The starting design was a minibinder of 63 residues, with two helices joined by a loop. It lay against a DUF3795 domain-containing protein from the Terrabacteria group, on a site made largely of loops.

Target: MKGFSRNNPYPSLCGLNCKLCSMNISGHCGGCGFGNQSCPIARCSLEHGKPEYCFQCSEYPCDRYAHIDEYDSFITHMNQKADLEKMQRIGEEAYNIEQVEKRQILDRLLAEYNDGRKKTLFCLAVNLLPLEELRIVFEDGDLEIPEKDRARQMENRLKEKSSAELKLRKK

Starting binder: SLLERKIRETRRLKERLIELWKMLVRIQGEKDVFDPDIRRRIEEVMYAIIDATAELDELLDQQ

The two are predicted to dock like this:
Amino acid sequence: MKGFSRNNPYPSLCGLNCKLCSMNISGHCGGCGFGNQSCPIARCSLEHGKPEYCFQCSEYPCDRYAHIDEYDSFITHMNQKADLEKMQRIGEEAYNIEQVEKRQILDRLLAEYNDGRKKTLFCLAVNLLPLEELRIVFEDGDLEIPEKDRARQMENRLKEKSSAELKLRKK
Amino acid sequence: SLLERKIRETRRLKERLIELWKMLVRIQGEKDVFDPDIRRRIEEVMYAIIDATAELDELLDQQ
């Protein structure tokens, strides 16, 4: 998006973390400002002093946020507003440390527990589950279990910890 | 096997959908679309592709 750039690679101005998106991990999307050139939030920022995060705008939460999490894109929007507001509450530095750890957990899930079919599931899990729950999903002896079986076991652990269904919500 | 062939064909279809999505993103970035109806229709096509990709992922996960 012309004239749009980010100082922080985690997260976007709207609370989504593109580093936890399957399209960014696969190299198809460069992050905020790349995957939707008509994004109304990013375009609005260009006309409103280019805030790094929407909570820095005096109008936040504006009408653009009223229905923002009713369906998903390539990344879940379910916690989008809550995530943005958490960053406002605890500060960018503390929030970014948590998001970097979530990405490290995602990388481990993809490297050690993926049977070739779990990328979207693992992206959903790291976006939706609290960091404390994500830290404890890894068990001793997991890597001695055949890949397909440990992938299924990890899927079951993640689903049991989630109050929401681990699927992208369609428009 | 037949199952392996079906999996491979489903992945190929997903890859083609992603390439279509990348074309739409390029059109958004290279063309100044002032007409609200055209912008809305492009966004509808983008979400149709996103939702189809999500459905193919669900099918692959049900193996």

Every structure and effect on binding described here was a computed estimate, plausible but never measured.

On the binder's first helix, Ile18, Trp21 and Val25 covered a target patch formed by Met23, His28, Gly35 and Phe74, while Gln28 hydrogen-bonded to the target's Asn36 and Gln37. On its second helix, Ile50 and Thr53 also met Phe74, Tyr47 lay against the target's Tyr71 and Lys171, and Glu55 and Glu58 formed salt bridges with the target's Lys170. Each step made one or more swaps in the parent, the best design up to that point, and was judged against it.

The first step combined I18L, V45A and I50M, and was predicted to be strongly deleterious. The binder's Ile18 had rested on the target's Met23 and His28, and Ile50 on its Ser73 and Phe74, while Val45 had no regular partner. The replacements were still nonpolar, so shape may have mattered, but the variant could not be placed reliably and no single swap could be blamed.

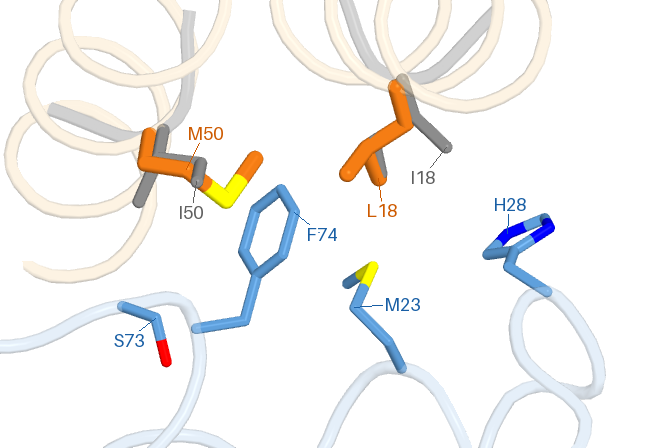
I18L and I50M overlaid on the parent's pose by the target's Met23, His28, Ser73 and Phe74, with old side chains gray, new ones orange and target residues blue. Throughout, dashed lines are the polar contacts of just the one model drawn; a bond that most other predictions lack is treated as absent in the text.

Next came D32E, A54K and E55K, also strongly deleterious in the prediction. The binder's Asp32 had no lasting contact, but Ala54 had touched the target's Leu168 and Glu55 had paired with its Lys170. Adding lysines beside a target lysine plausibly turned attraction into repulsion, though no dependable pose emerged to show it.

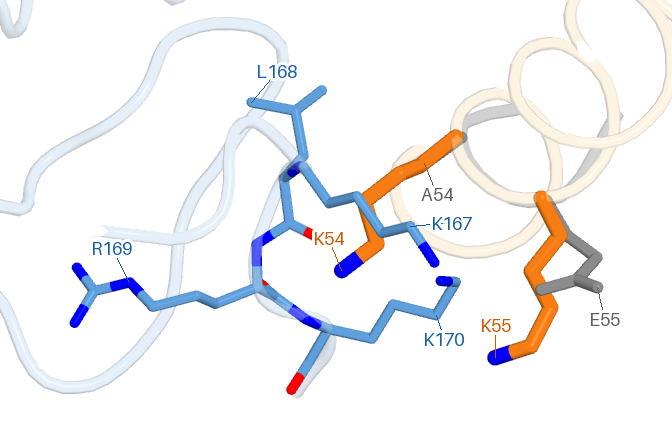
A54K and E55K overlaid on the parent's pose, with the target's Lys167, Leu168, Arg169 and Lys170.

I7M, W21S and Q28H together were predicted to be highly deleterious. On the binder's first helix, Ile7 had only grazed the target's Arg117, whereas Trp21 had spanned the target's His28, Gly35 and Phe74, and Gln28 had bonded to its Asn36 and Gln37. Serine could hardly fill the space of a tryptophan, but with the variant's placement uncertain, that remained an inference.

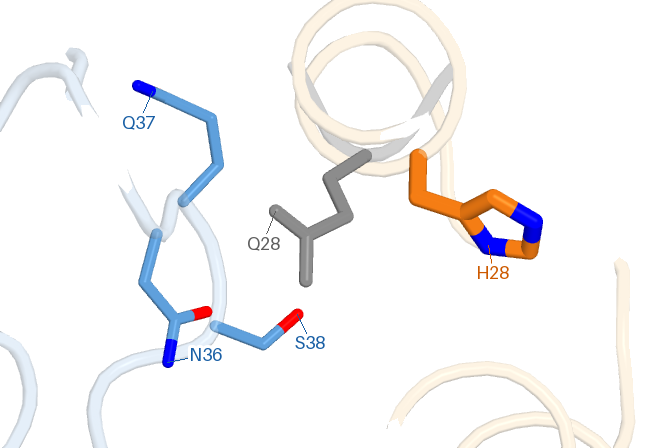
Q28H overlaid on the parent's pose, near the target's Asn36, Gln37 and Ser38.

L60I, near the end of the second helix, was predicted to be neutral. Isoleucine lay more fully against the target's Arg117 than leucine had, and the binder's Gln28 gained a hydrogen bond to the target's Ser38. The extra contact brought no evident advantage, and the parent was kept.

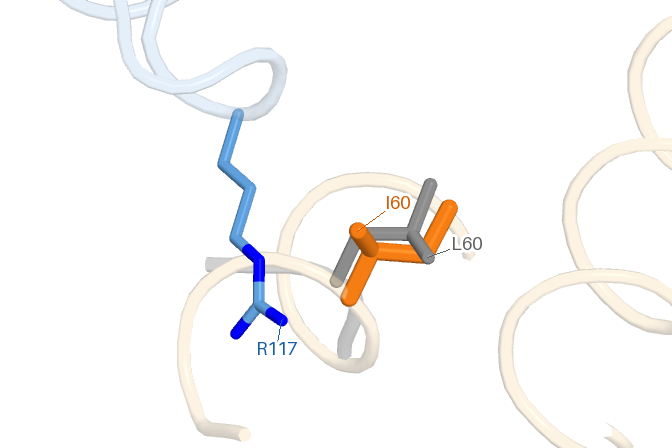
L60I beside the target's Arg117.

One residue along, D61E was predicted to be beneficial. The binder's Asp61 had only brushed the target's Arg117 and Lys118. Glutamate hydrogen-bonded to the backbone of the target's Leu121, and its own backbone bonded to the target's Arg152. The binder's Leu60 also settled against Arg117, although Trp21 left the target's His28. An extra methylene probably gave the same charge a more useful reach. This variant became the parent.

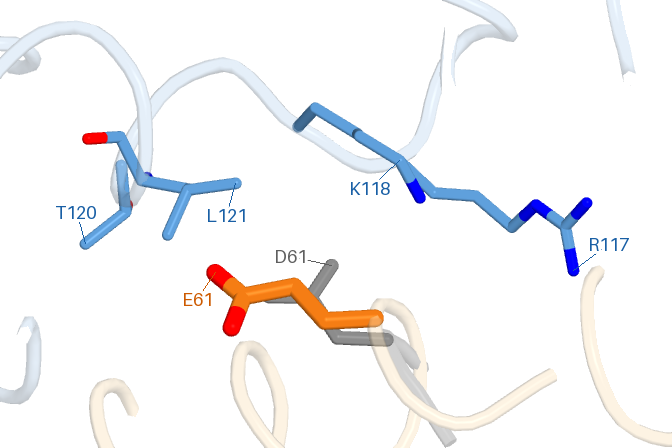
D61E with the target's Arg117, Lys118, Thr120 and Leu121.

For K14Q, W21F and M46F, the prediction was strongly deleterious. The binder's Lys14 had no consistent partner and Met46 had just reached the target's Gly35, but Trp21 had covered the target's Met23, Gly35 and Phe74. A smaller ring at 21 or a stiffer side chain at 46 might have spoiled that fit; no trustworthy pose was available to tell.

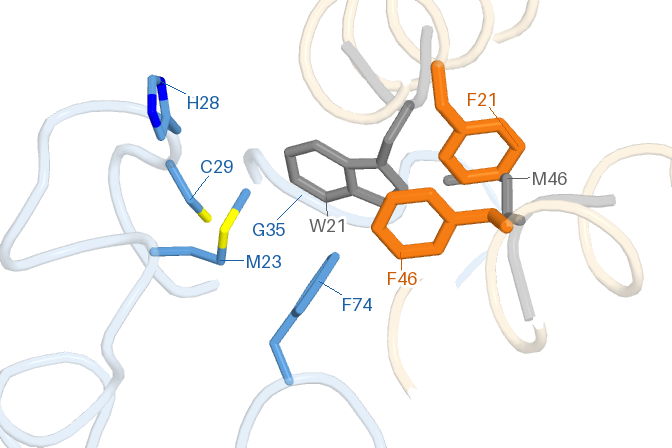
W21F and M46F overlaid on the parent's pose, with the target's Met23, His28, Cys29, Gly35 and Phe74.

D32E, Y47K and D57G were likewise predicted to be severely deleterious, and left the binder's position unresolved. The binder's Asp32 had still been free of steady contacts, while Tyr47 had lain on the target's Tyr71 and Lys171, and Asp57 had bonded to its Thr120. Lysine brought positive charge toward Lys171, and glycine removed a bonding side chain and tends to loosen helices. Either could have contributed.

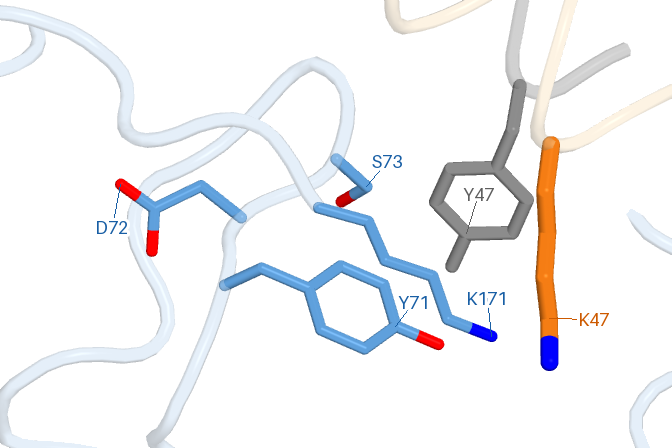
Y47K with the target's Tyr71, Asp72, Ser73 and Lys171.

R39Y on its own was predicted to be deleterious. Arg39, early in the binder's second helix, had no stable contact, and tyrosine only skimmed the target's Ser38. The binder's Glu43 and Tyr47 picked up contacts, but its Glu61 lost the bond to the target's Leu121 and came near the target's Glu155. That meeting of like charges may have outweighed the gains.

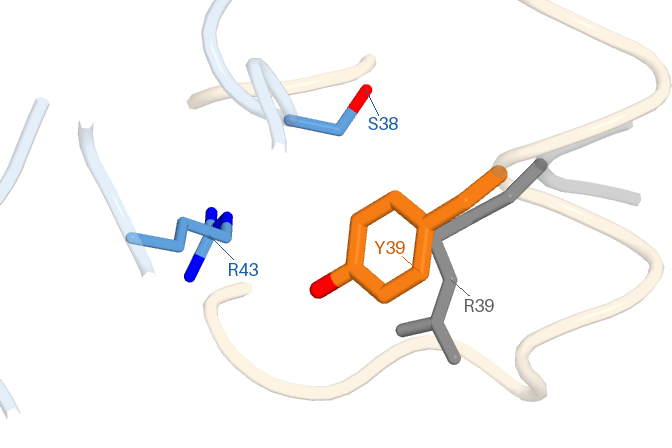
R39Y near the target's Ser38 and Arg43.

The following step joined L20E and F34H with R39Y, a combination predicted to be beneficial. The binder shifted, and its Tyr39 now rested on the target's Pro40, a natural partner for an aromatic ring. In the binder's loop, His34 lightly touched the target's Pro40 and Arg43, where Phe34 had made no regular contact. Position 20 stayed clear of the target.

The binder's Trp21 and Val25 left the target's Gly35, with Val25 moving onto Gln37 and Ser38. Its Lys22 gained a hydrogen bond to the target's His28, and its Arg11 lost one to the target's Gly116. Since tyrosine alone had been unfavorable, the gain apparently needed one or both companion swaps. All three were carried into the new parent.

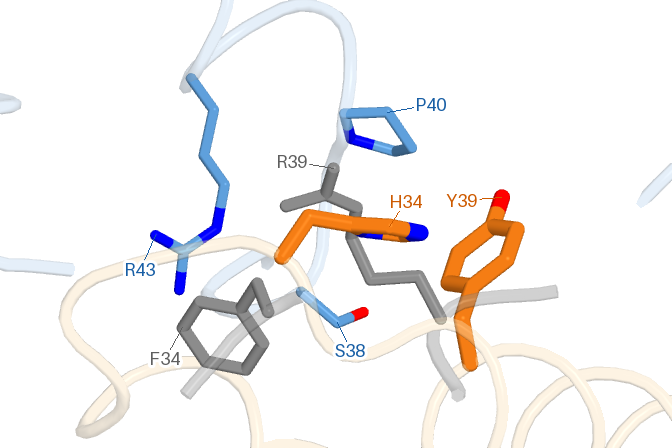
R39Y and F34H with the target's Ser38, Pro40 and Arg43, the old binder overlaid on the new pose.

Y39F then proved neutral in the prediction. Phenylalanine sat on the target's Pro40 just as tyrosine had, suggesting that the hydroxyl was dispensable. Farther away, the binder's Glu61 lost both a salt bridge to the target's Lys118 and an unfavorable approach to its Asp115. The parent kept tyrosine.

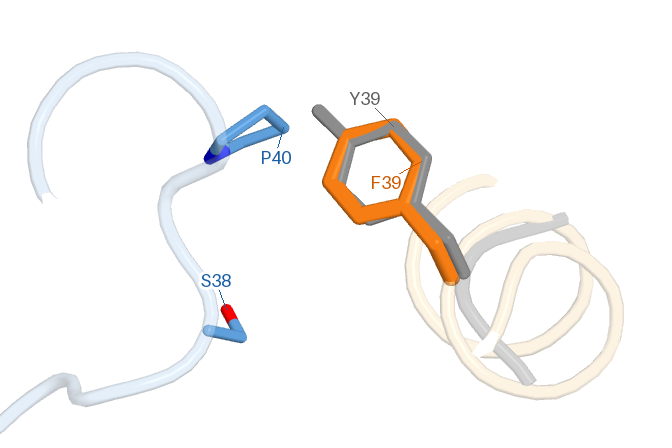
Y39F beside the target's Ser38 and Pro40.

V33D, I49V and D57N were predicted to be neutral as a group. Binder position 33 still only grazed the target's Arg43, and the smaller Val49 still reached its Phe74. Asn57 stayed against the target's Arg117 and added a hydrogen bond to its backbone, while the binder's Lys22 let go of the target's His28. Gains and losses may have canceled, and the swaps were not retained.

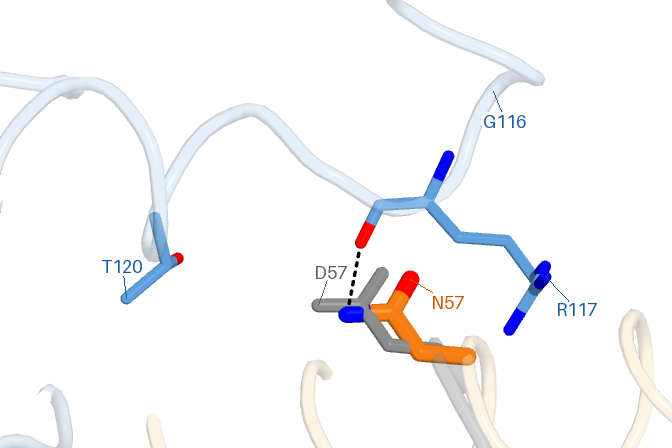
D57N with the target's Gly116, Arg117 and Thr120.

The single swap Y47Q was predicted to be strongly deleterious. The binder's Tyr47 had lain along the target's Lys170 and Lys171 and hydrogen-bonded to the backbones of Asp72 and Lys171. Glutamine kept only a faint contact with Lys170, and other links went too, including the salt bridge from the binder's Glu43 to Lys171. Tyrosine seemed to suit this spot by offering both a flat face for the lysine chains and a far-reaching hydroxyl.

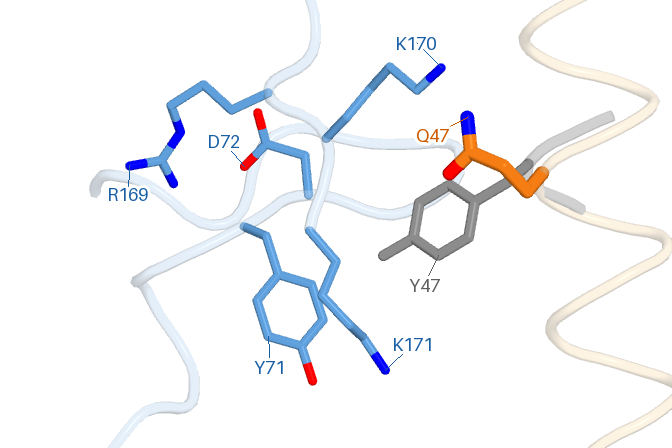
Y47Q among the target's Tyr71, Asp72, Arg169, Lys170 and Lys171.

G29K, at the end of the first helix, had a strongly deleterious predicted effect. The binder's Gly29 had sat just within reach of the target's Met1, Lys2, Gln37 and Arg43. Lysine leaned on Gln37, but the binder moved, pulling its Val25 off Gln37 and its Lys22 off the target's His28. A long, positive side chain was probably ill suited to this close, already positive corner.

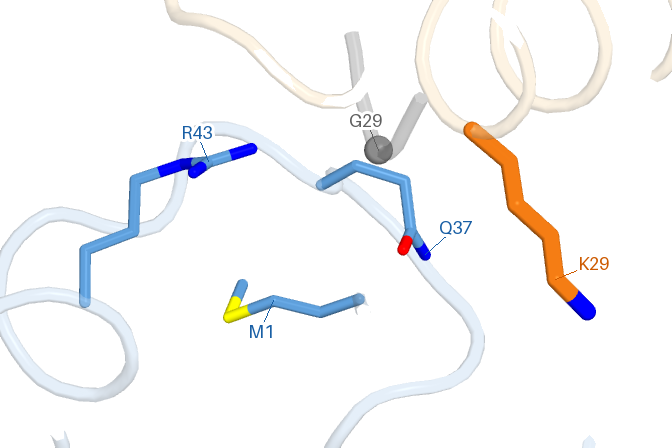
G29K with the target's Met1, Gln37 and Arg43.

D37E, combined with I49V and D57N, was predicted to be highly deleterious. The pose shifted, and binder positions 49 and 57 lost their hold on the target's Phe74 and Arg117, respectively. Those two swaps had been tolerated alongside V33D, so either D37E was costly here or V33D had been compensating. Binder position 37 had no steady partner before or after, leaving the cause unexplained.

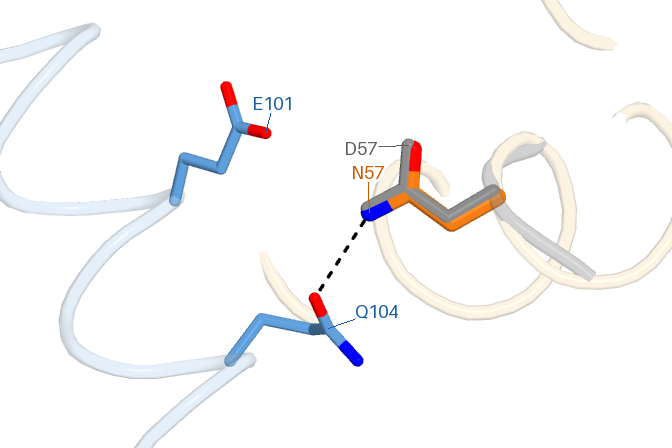
D57N with the target's Glu101 and Gln104, the old binder overlaid on the new pose.

Q28F, I50R and L60M together were predicted to be strongly deleterious. The binder's Arg50 reached the target's Asp72, Ser73, Leu168 and Lys170, but gave up the contact Ile50 had with Phe74. Its Phe28 lay on the target's Gln37, without the links Gln28 had to Ser38 and Arg43, and the binder's loop lost its backbone bonds to Arg43 too. Met60 stayed on the target's Arg117. The new contacts apparently could not replace the nonpolar fit and loop anchoring.

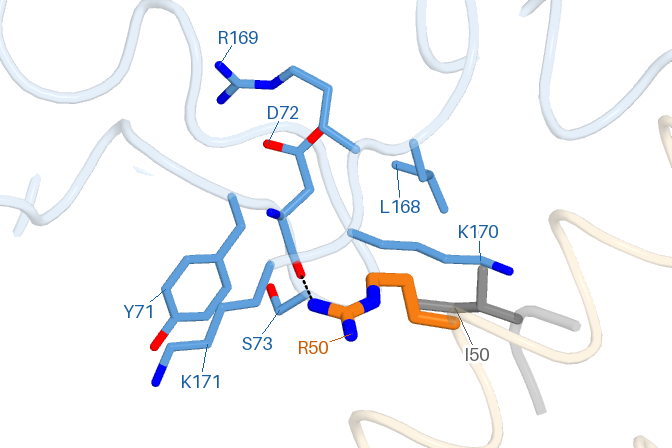
I50R with the target's Tyr71, Asp72, Ser73, Leu168, Arg169, Lys170 and Lys171.

With I42V, L60D and Q63M, the predicted effect was neutral. The binder's Val42 met the target's Ser38 more fully than Ile42 had, Asp60 remained on the target's Arg117, and Met63 only brushed the target's Lys148, to which Gln63's backbone had bonded. The binder's Glu61 lost its salt bridges to Arg117 and Lys118, but also escaped the target's Asp115. This end seemed able to rearrange at little net cost, and the parent stood.

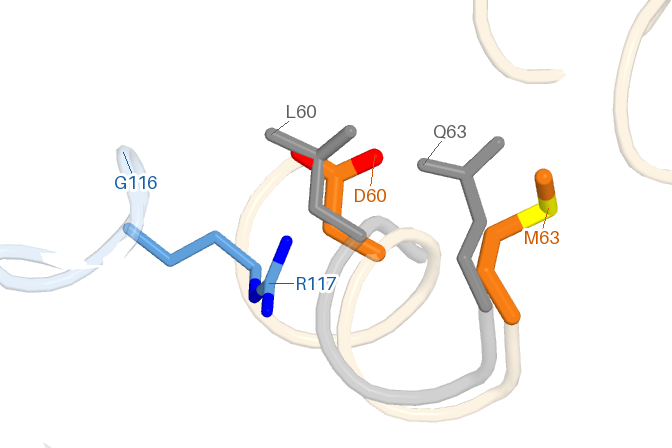
L60D and Q63M, with the target's Gly116 and Arg117.

The best design overall came from the ninth step and carried L20E, F34H, R39Y and D61E. It was predicted to be far better than the start, with a confidently modelled interface.

Final binder: SLLERKIRETRRLKERLIEEWKMLVRIQGEKDVHDPDIYRRIEEVMYAIIDATAELDELLEQQ

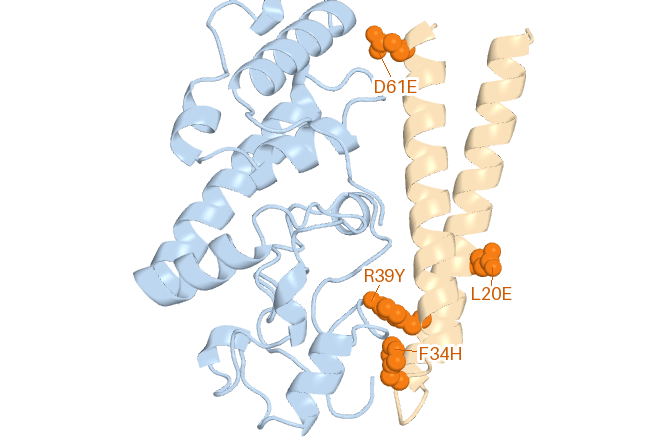
The whole final complex, with the target pale blue, the binder pale orange and the side chains that differ from the start as orange spheres.

Taken together, the predictions favored a nonpolar center, with the binder's Ile18, Trp21, Met46, Ile49 and Ile50 covering the target's Met23, Phe74 and Leu168, although the evidence there came from combined swaps. The clearest individual preferences were tyrosine at binder position 47, against the target's Lys170 and Lys171, and glycine at 29, beside the loop whose backbone held the target's Arg43.

Around that center, they favored acidic side chains facing the target's positive ones: the binder's Glu43 at Lys171, Asp51 at Lys170, and Glu61 at Arg117, Lys118 and Arg152. An aromatic ring at binder position 39 suited the target's Pro40, but only in the design that also carried Glu20 and His34. Position 60 was comparatively forgiving. The predictions argued against bulky positive residues at 29 and against losing the ring at 47, and, less certainly, against shrinking Trp21 or placing positive charge at 50, 54 or 55.